# Substitutions in a nanobody directed at a DNA methyltransferase

The target was a DNA methyltransferase from the Terrabacteria group.

Target sequence: MNRKTLFNRYLLNLTEVARRGDAREESFYTSLEDLLEQVAQATGRAHVHVTTLPKSTEAGNPDFRLWNGTDSIIGYIEAKNPVQENLDHIETSEQLHRYRWTFPNLILTNFLEFRLYRDGELVDSVLAARPYVLNQLRAAPPLENADKLWDLLERALAESK

Starting nanobody, numbered sequentially along the chain: QVQLQESGGGLVQAGGSLRLSCAASGRTSSIIKMGWFRQAPGKEREFVAAIDLSDGSTNYADSVKGRFTISRDNAKNTVYLQMNSLKPEDTAVYYCAAVTELGIDKFEYYWGQGTQVTVSS

This is the structural model for those sequences.
């Protein structure tokens, strides 16, 4: 499957979830897991696993763990509901400061924009599609920046061992 | 449980220096990183500096790089923040922070009570 077809399917899946009318942040998790697993397979990283972490009553865990399949954690992902269209506010929150401090490889996303942090520093950011189209129009937003998104995700899935 | 106690805050003139200390007690063996956050009035608590307790590597916020140094006393589970070339915008309550890993994907955060740093012009 080529990268544009994969990303367009991802955006369609998000749109189907959004059209339910009762979607929560967690309602979109499966779409993101599927996307990441397919990028991992397509880039020769079929050993990489994406695990949804349980919600905690304490603010101590991101939403996903990236595992190399053998002996180490590659990184973590914090996901926000797509209605959180302005990730700049999230990026400066106490929660994100803690996560950037704690985790050497972290993604922040609202399923449409992706920000990659390494050792607390923002190293890449990609808007894959406009949240307004998904949230306000309940329609599949046009894909943007497919090659940059692919590069960001491949970098995020890359092992450092 | 982990308890954190800060000390060393105070009033200092711009261009001056302060050294903050944070002593960890309780179940300190599960601490993986310690660090400092600060909170100015009307703002969220922001990251300042951290040190990884396994390998000693350090990270700093851009706003303090080159001026602040975090270090550790290996004998006592104490971390220090040396703050040089202080500016009025460094005025804040400084909080010591620790993160523990109690199992795979089980992270908990602990905070001290805070110590006031005031930098006058």
């Amino acid at each position: 499957m080529n990268r544009k077809t994969l990303f367009n399917r991802y955006l369609l899946n998000l749109t189907e979830v959004a059209r339910r009318g009762d979607a929560r942040e967690e309602s979109f998790y499966t779409s993101l897991e599927d996307l990441l697993e397919q990028v991992a397979q397509a880039t020769g990283r079929a050993h990489v696993h994406v695990t949804t972490l349980p919600k905690s009553t304490e603010a101590g865990n991101p939403d996903f763990r990236l595992w190399n399949g053998t002996d180490s954690i590659i990184g973590y992902i914090e996901a926000k509901n797509p209605v959180q269209e302005n990730l700049d506010h999230i990026e400066t929150s106490e929660q994100l400061h803690r996560y950037r401090w704690t985790f050497p490889n972290l993604i922040l996303t609202n399923f449409l924009e992706f920000r990659l942090y390494r050792d607390g520093e923002l190293v890449d950011s990609v808007l894959a599609a406009r949240p307004y189209v998904l949230n306000q129009l309940r329609a599949a937003p046009p894909l943007e920046n497919a090659d940059k998104l692919w590069d960001l995700l491949e970098r995020a899935l890359a092992e450092s061992k | 449980q982990v308890q954190l106690q800060e000390s060393g805050g105070g009033l200092v003139q711009a261009g001056g220096s302060l050294r903050l200390s944070c002593a960890a007690s309780g179940r300190t063996s599960s601490i993986i990183k310690m660090g400092w956050f600060r909170q100015a009035p009307g703002k969220e608590r922001e990251f300042v500096a951290a040190i990884d307790l396994s390998d000693g590597s350090t990270n700093y916020a851009d706003s303090v790089k080159g001026r602040f140094t975090i270090s550790r006393d290996n004998a006592k589970n104490t971390v220090y923040l040396q703050m040089n070339s202080l500016k009025p915008e460094d005025t804040a309550v400084y909080y010591c922070a620790a993160v523990t890993e109690l199992g795979i994907d089980k992270f908990e955060y602990y905070w001290g009570q805070g110590t006031q740093v005031t930098v006058s012009s």

All structures and binding effects described here were predicted by computation rather than measured.

## 1. Y109L

In CDR3, the binder's Y109 lay against target G60, R98 and W101 and hydrogen-bonded to T102. Y109L was predicted to impair binding severely, and the starting design remained the current lead. No reliable complex emerged. Leucine is hydrophobic but lacks the ring and hydroxyl that probably fitted tyrosine to this site.

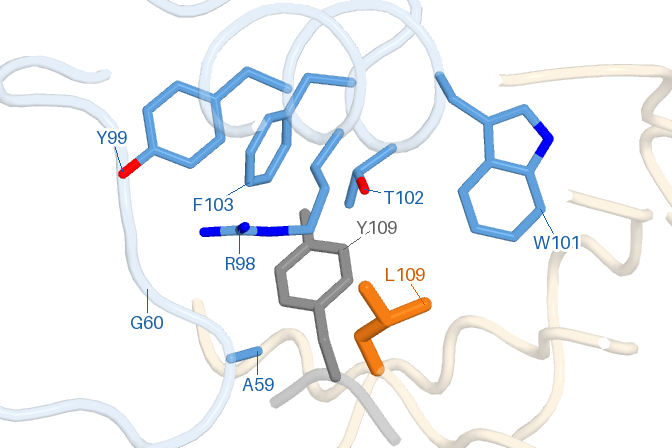
Y109L is shown near target G60, R98, W101 and T102, with the old side chain gray, the new one orange and target residues blue. These views use one predicted model apiece and draw its polar contacts as dashes; the text counts only contacts that most of the models share.

## 2. K106P + F107Y

Binder K106 grazed target N61, while its CDR3 neighbor F107 made a backbone hydrogen bond to N61 and rested on target Y76 and F103. The predicted change in binding was a large decrease, and the pair was dropped. The variant had no well-defined placement. Proline may have distorted the loop, although the added hydroxyl at 107 could also have contributed.

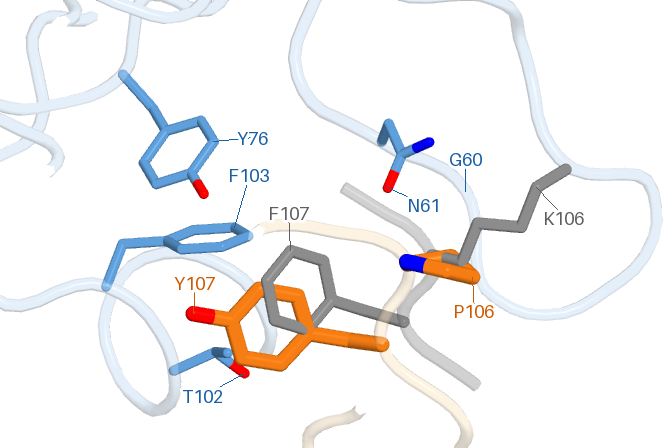
K106P + F107Y is shown with target G60, N61, Y76, T102 and F103.

## 3. A50V + Y109Q

A50, in the binder's CDR2, touched target W101, as did binder Y109 alongside its contacts with G60, R98 and T102. Of the current lead and this variant, the lead was by far the better predicted binder. The variant could not be placed with confidence. Valine may have crowded the tryptophan, and glutamine, though able to hydrogen-bond, offered no aromatic face.

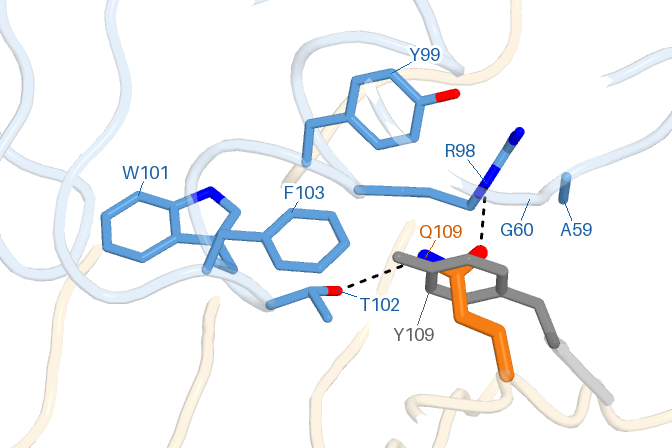
Y109Q is shown among target G60, R98, W101 and T102.

## 4. V99Y + Y109D

The binder's V99, in CDR3, contacted target W101 and T102, both also partners of Y109. V99Y + Y109D was expected to weaken binding greatly and was discarded. No dependable structure resulted. A bulky ring at 99 and a partly buried carboxylate at 109 were both plausible liabilities.

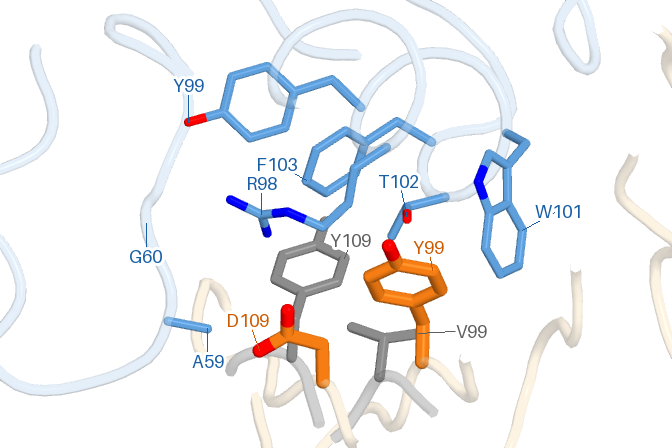
V99Y + Y109D is shown beside target R98, W101 and T102.

## 5. M34L + K106Y

Both binder residues made only marginal contact, M34 of CDR1 with target W101 and K106 with target N61. The computed effect was an increase in binding, and the variant became the current lead.

L34 stayed marginal, whereas Y106 settled against target A59. Elsewhere, binder R45 gained contact with target E94, and binder K33 lost its hydrogen bond to the backbone of target T102. The new packing may have helped, but neither substitution was tested alone.

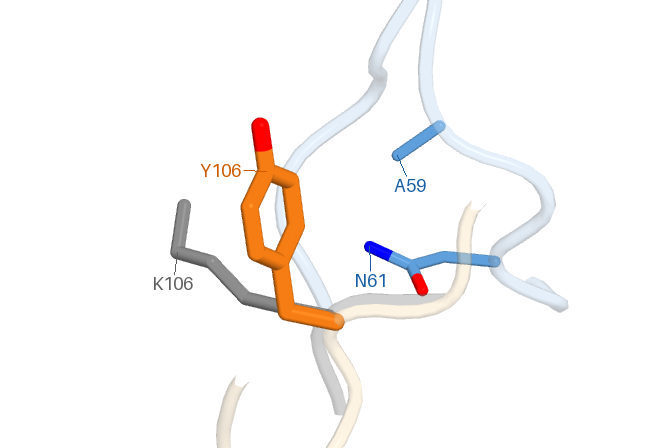
K106Y is shown with target A59 and N61.

## 6. K33E + I104S

In CDR1, binder K33 lay along target W101 and hydrogen-bonded to its backbone, while I104 of CDR3 brushed target R65 and I73. Between this variant and the current lead, the prediction strongly favored the lead. No convincing binding mode was found. Glutamate cannot replace lysine as a donor to a backbone carbonyl, and serine removes hydrophobic surface, so either could have been responsible.

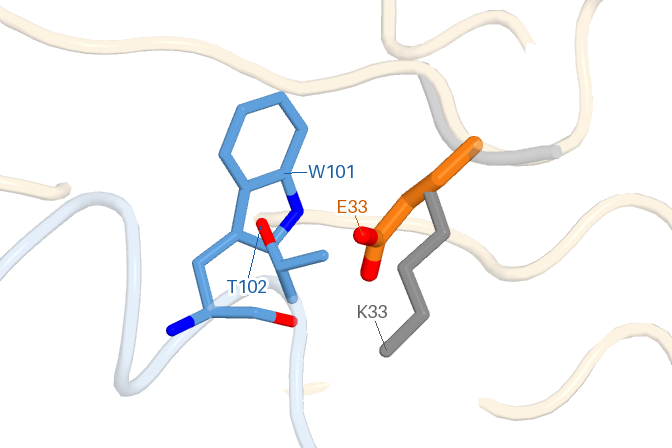
K33E is shown near target W101 and T102, with the variant superimposed on the earlier design's pose.

## 7. V99Q

In the current lead, binder V99 sat against target W101. V99Q was predicted to reduce binding sharply and was not kept. The arrangement of the complex became uncertain. A longer, polar side chain was probably a poor replacement for a compact hydrocarbon beside the indole ring.

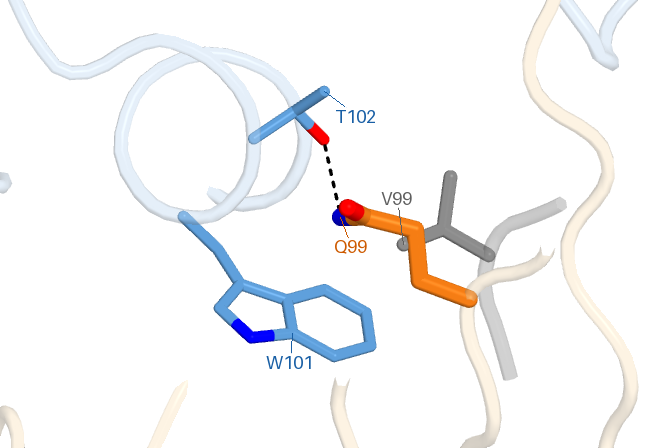
V99Q is shown next to target W101 and T102.

## 8. I104W + D105W

Binder I104 lightly touched target R65 and I73. The adjacent D105 contacted target L53 and R65, forming a salt bridge with R65, a hydrogen bond to Y76 and a backbone hydrogen bond to N61. The modelled change in binding was a decrease, so the current lead stood.

W104 only skimmed R65. W105 kept the backbone bond and covered target L53, P54 and R65, but lost the salt bridge and the bond to Y76. Contacts also shifted around target E94 and T102. The added bulk apparently did not repay the lost polar pairing, though the substitutions were not separated.

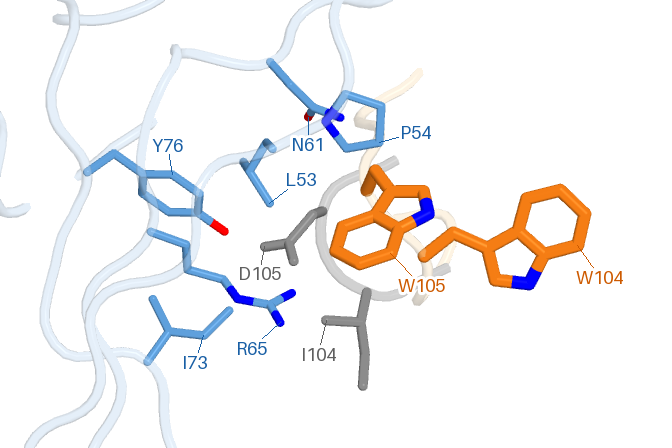
I104W + D105W is shown with target L53, P54, N61, R65, I73 and Y76.

## 9. A50E

The small binder residue A50 abutted target W101. Of the current lead and the A50E variant, the lead was expected to bind much better. The variant gave no trustworthy complex, probably because a large, charged side chain found neither room nor adequate solvation beside the tryptophan.

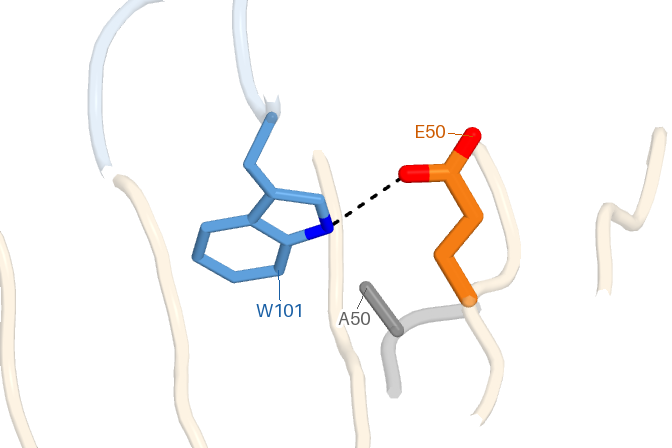
A50E is shown beside target W101.

## 10. E101Q + E108K

Neither of these glutamates in the binder's CDR3 had a persistent contact with the target. The predicted effect of replacing them was an increase in binding, and both substitutions were carried forward.

Q101 still had no steady partner, K108 just reached target E58, and binder E46 gained contact with target H97. These contacts explained little. Making the loop more positive near the acidic E58 may have improved longer-range electrostatics.

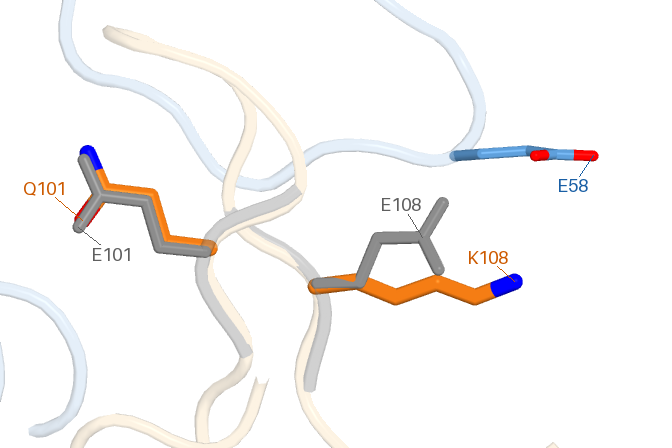
E101Q + E108K is shown with target E58.

## 11. A50G

This substitution removed the methyl group of binder A50, which lay against target W101. A50G was predicted to improve binding greatly, and the variant became the current lead.

G50 hardly touched W101, while binder K33 gained packing against target T102. Since this was a single substitution, the gain belonged to glycine. The likely explanation was that even a methyl group had crowded the tryptophan, and removing it let the surfaces seat more comfortably.

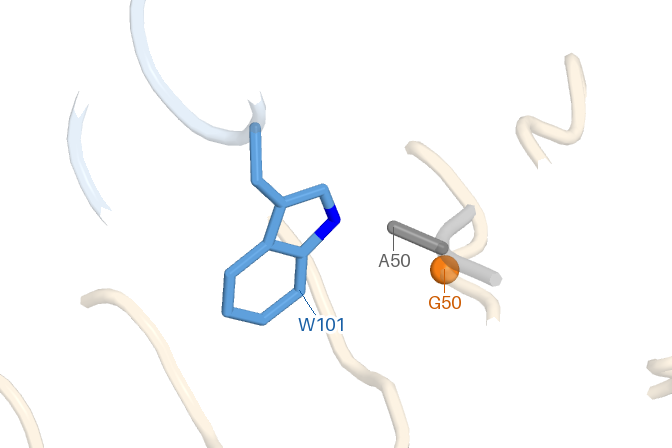
A50G is shown beside target W101.

## 12. N59H

Binder N59, in CDR2, hydrogen-bonded to the backbone of target D119. Of the current lead and the N59H variant, neither was clearly the better predicted binder, so the lead was retained. H59 made only glancing contact with D119, and binder K33 lost its bond to the backbone of target W101. Neither hydrogen bond therefore seemed decisive.

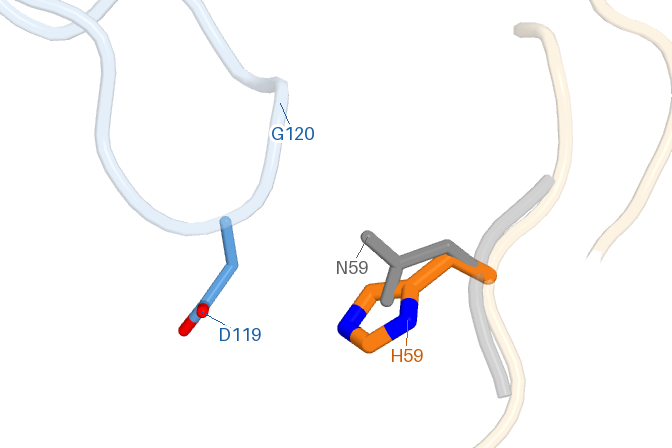
N59H is shown with target D119 and G120.

## 13. L34P + Y106W

Binder L34 scarcely reached target W101, while Y106 by now hydrogen-bonded to target E58 as well as resting on A59. The computed change in binding was a decrease, and the pair was set aside.

P34 remained peripheral and W106 had no stable contact, although binder K33 gained a bond to the backbone of target T102 and binder Y109 gained contact with W101. Proline may have strained the backbone next to K33, and the contacts lost at 106 may have added to the cost.

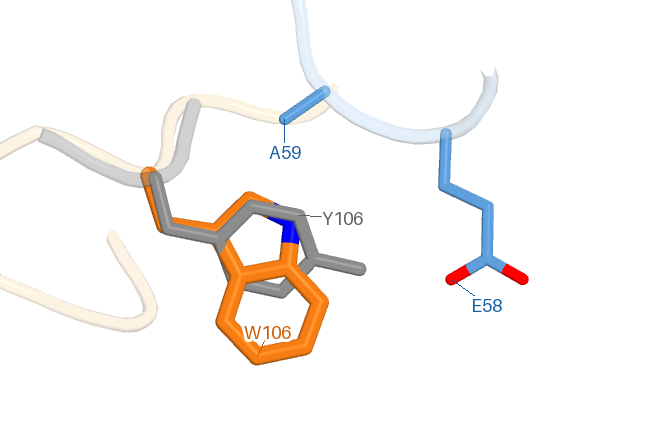
Y106W is shown near target E58 and A59.

## 14. G35N + Y109L

In CDR1, binder G35 lay just within reach of target W101, while Y109 contacted target G60 and R98 and hydrogen-bonded to T102. G35N + Y109L was expected to impair binding severely and was rejected. No credible complex was obtained. Y109L alone had done similar damage in variant 1, so little could be learned about G35N.

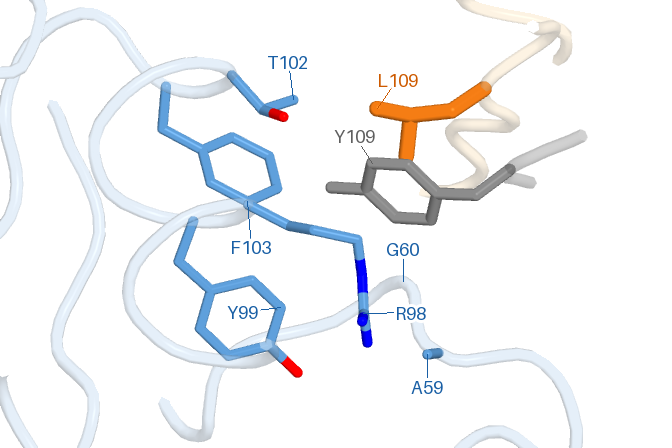
Y109L is shown among target G60, R98 and T102.

## 15. Y106K + F107Y

Binder Y106 engaged target E58 and A59, while F107 rested on target T102 and F103 and shared a backbone-to-backbone hydrogen bond with G60. Between this variant and the current lead, predicted binding favored neither, and the lead stayed.

Y107 preserved the phenylalanine's contacts, K106 only grazed target N61, and binder I104 lost its contacts with target I73 and Y76. Unless opposing effects cancelled, tyrosine was dispensable at 106 and tolerated at 107. This made proline the likelier cause of the loss in variant 2, although the background differed.

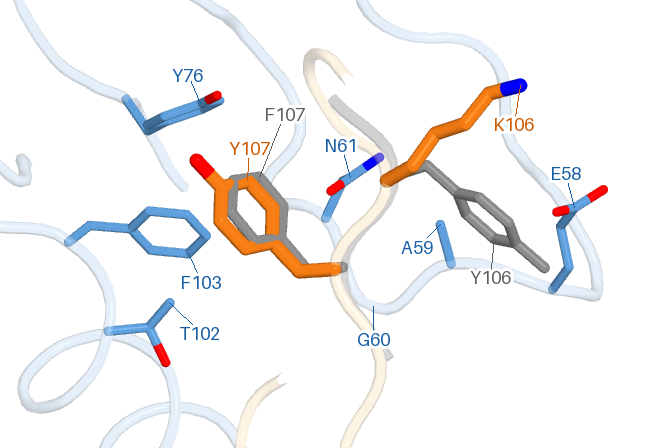
Y106K + F107Y is shown with target E58, A59, G60, N61, T102 and F103.

## 16. G50S + I104V

Binder G50 made minimal contact with target W101, while I104 lay against target I73 and formed a backbone hydrogen bond to Y76. The predicted change in binding was a large decrease, and neither substitution was kept.

V104 retained both interactions. S50 pressed against W101 and hydrogen-bonded to it, binder Y109 also met W101, and binder K33 lost its packing on target T102. Renewed crowding at 50 would fit the earlier results there, though a cost from valine was not excluded.

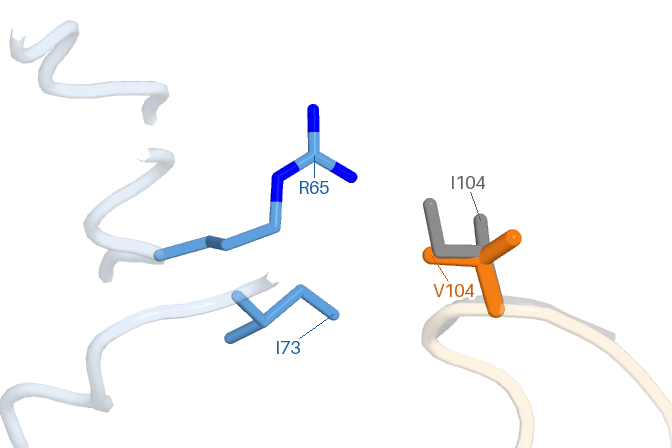
I104V is shown near target R65 and I73.

## 17. A97V + Y109R

At the base of CDR3, binder A97 touched target W101, while Y109 engaged target G60, R98 and T102. A97V + Y109R was predicted to weaken binding greatly, leaving the current lead in place. The variant had no reliable orientation on the target. Arginine may have been repelled by R98, and valine may have encroached on W101.

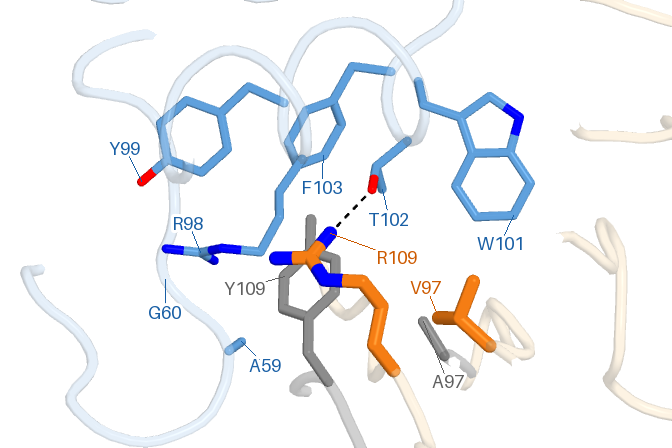
A97V + Y109R is shown with target G60, R98, W101 and T102.

## 18. L34V + V99I

Binder L34 brushed target W101, and binder V99 sat firmly against it. Of the current lead and this variant, the lead was the better predicted binder and was retained.

V34 stayed marginal, while I99 reached both W101 and target T102. Binder K33 exchanged its packing against T102 for a hydrogen bond to that residue's backbone. The contacts did not clearly explain the loss, though extra bulk near the tryptophan was one possibility.

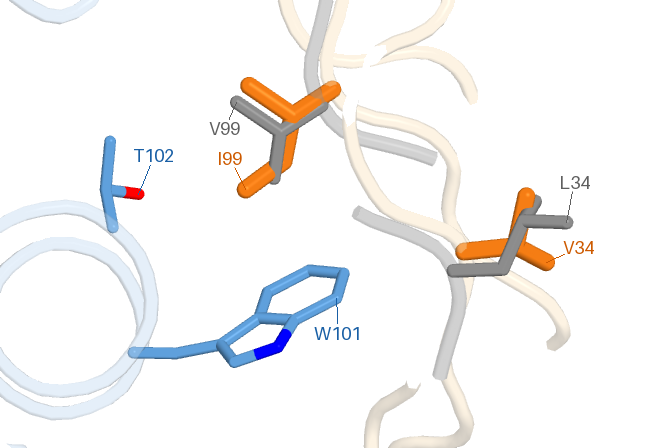
L34V + V99I is shown beside target W101 and T102.

## The final design and the target's preferences

The best design overall was variant 11, which carried M34L + A50G + E101Q + K106Y + E108K. Its interface was modelled with confidence, and it was predicted to bind far better than the starting nanobody.

Final sequence: QVQLQESGGGLVQAGGSLRLSCAASGRTSSIIKLGWFRQAPGKEREFVAGIDLSDGSTNYADSVKGRFTISRDNAKNTVYLQMNSLKPEDTAVYYCAAVTQLGIDYFKYYWGQGTQVTVSS

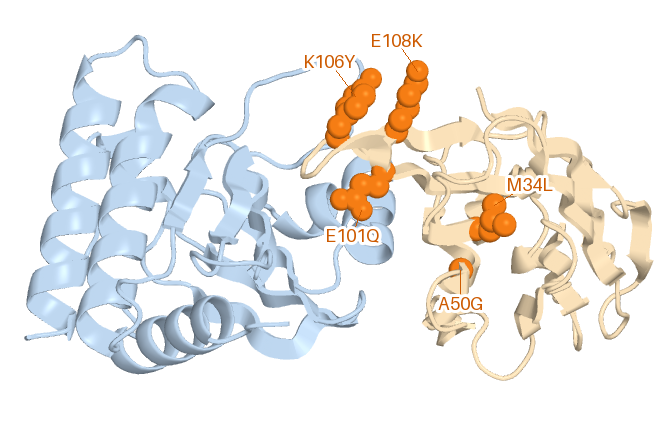
The whole final complex is shown with the target pale blue, the binder pale orange and the side chains that differ from the start as orange spheres.

The predictions favored a binder that surrounded target W101 without crowding it. Binder K33, F37, F47, A97 and V99 supplied the packing around this helical residue, with compact valine preferred at 99 and glycine best at 50. Along the same helical stretch, binder F37, E46 and F47 met target H97, binder W111 met R98, and binder R45 formed a salt bridge with E94.

In CDR3, the predictions favored tyrosine at 109, lying against target G60 and R98 and hydrogen-bonding to T102. Every variant that replaced it fared far worse. With less certainty, because the evidence came from paired substitutions, they supported aspartate at 105 opposite target R65 and Y76, either phenylalanine or tyrosine at 107, and less negative charge across 101 and 108.

The changes to avoid were added bulk or charge at binder position 50, a longer polar residue at 99 and loss of Y109. Proline at 34 or 106 and charge reversal at 33 were also suspect. Additional contacts were an unreliable guide, since the largest predicted gain came from removing a methyl group.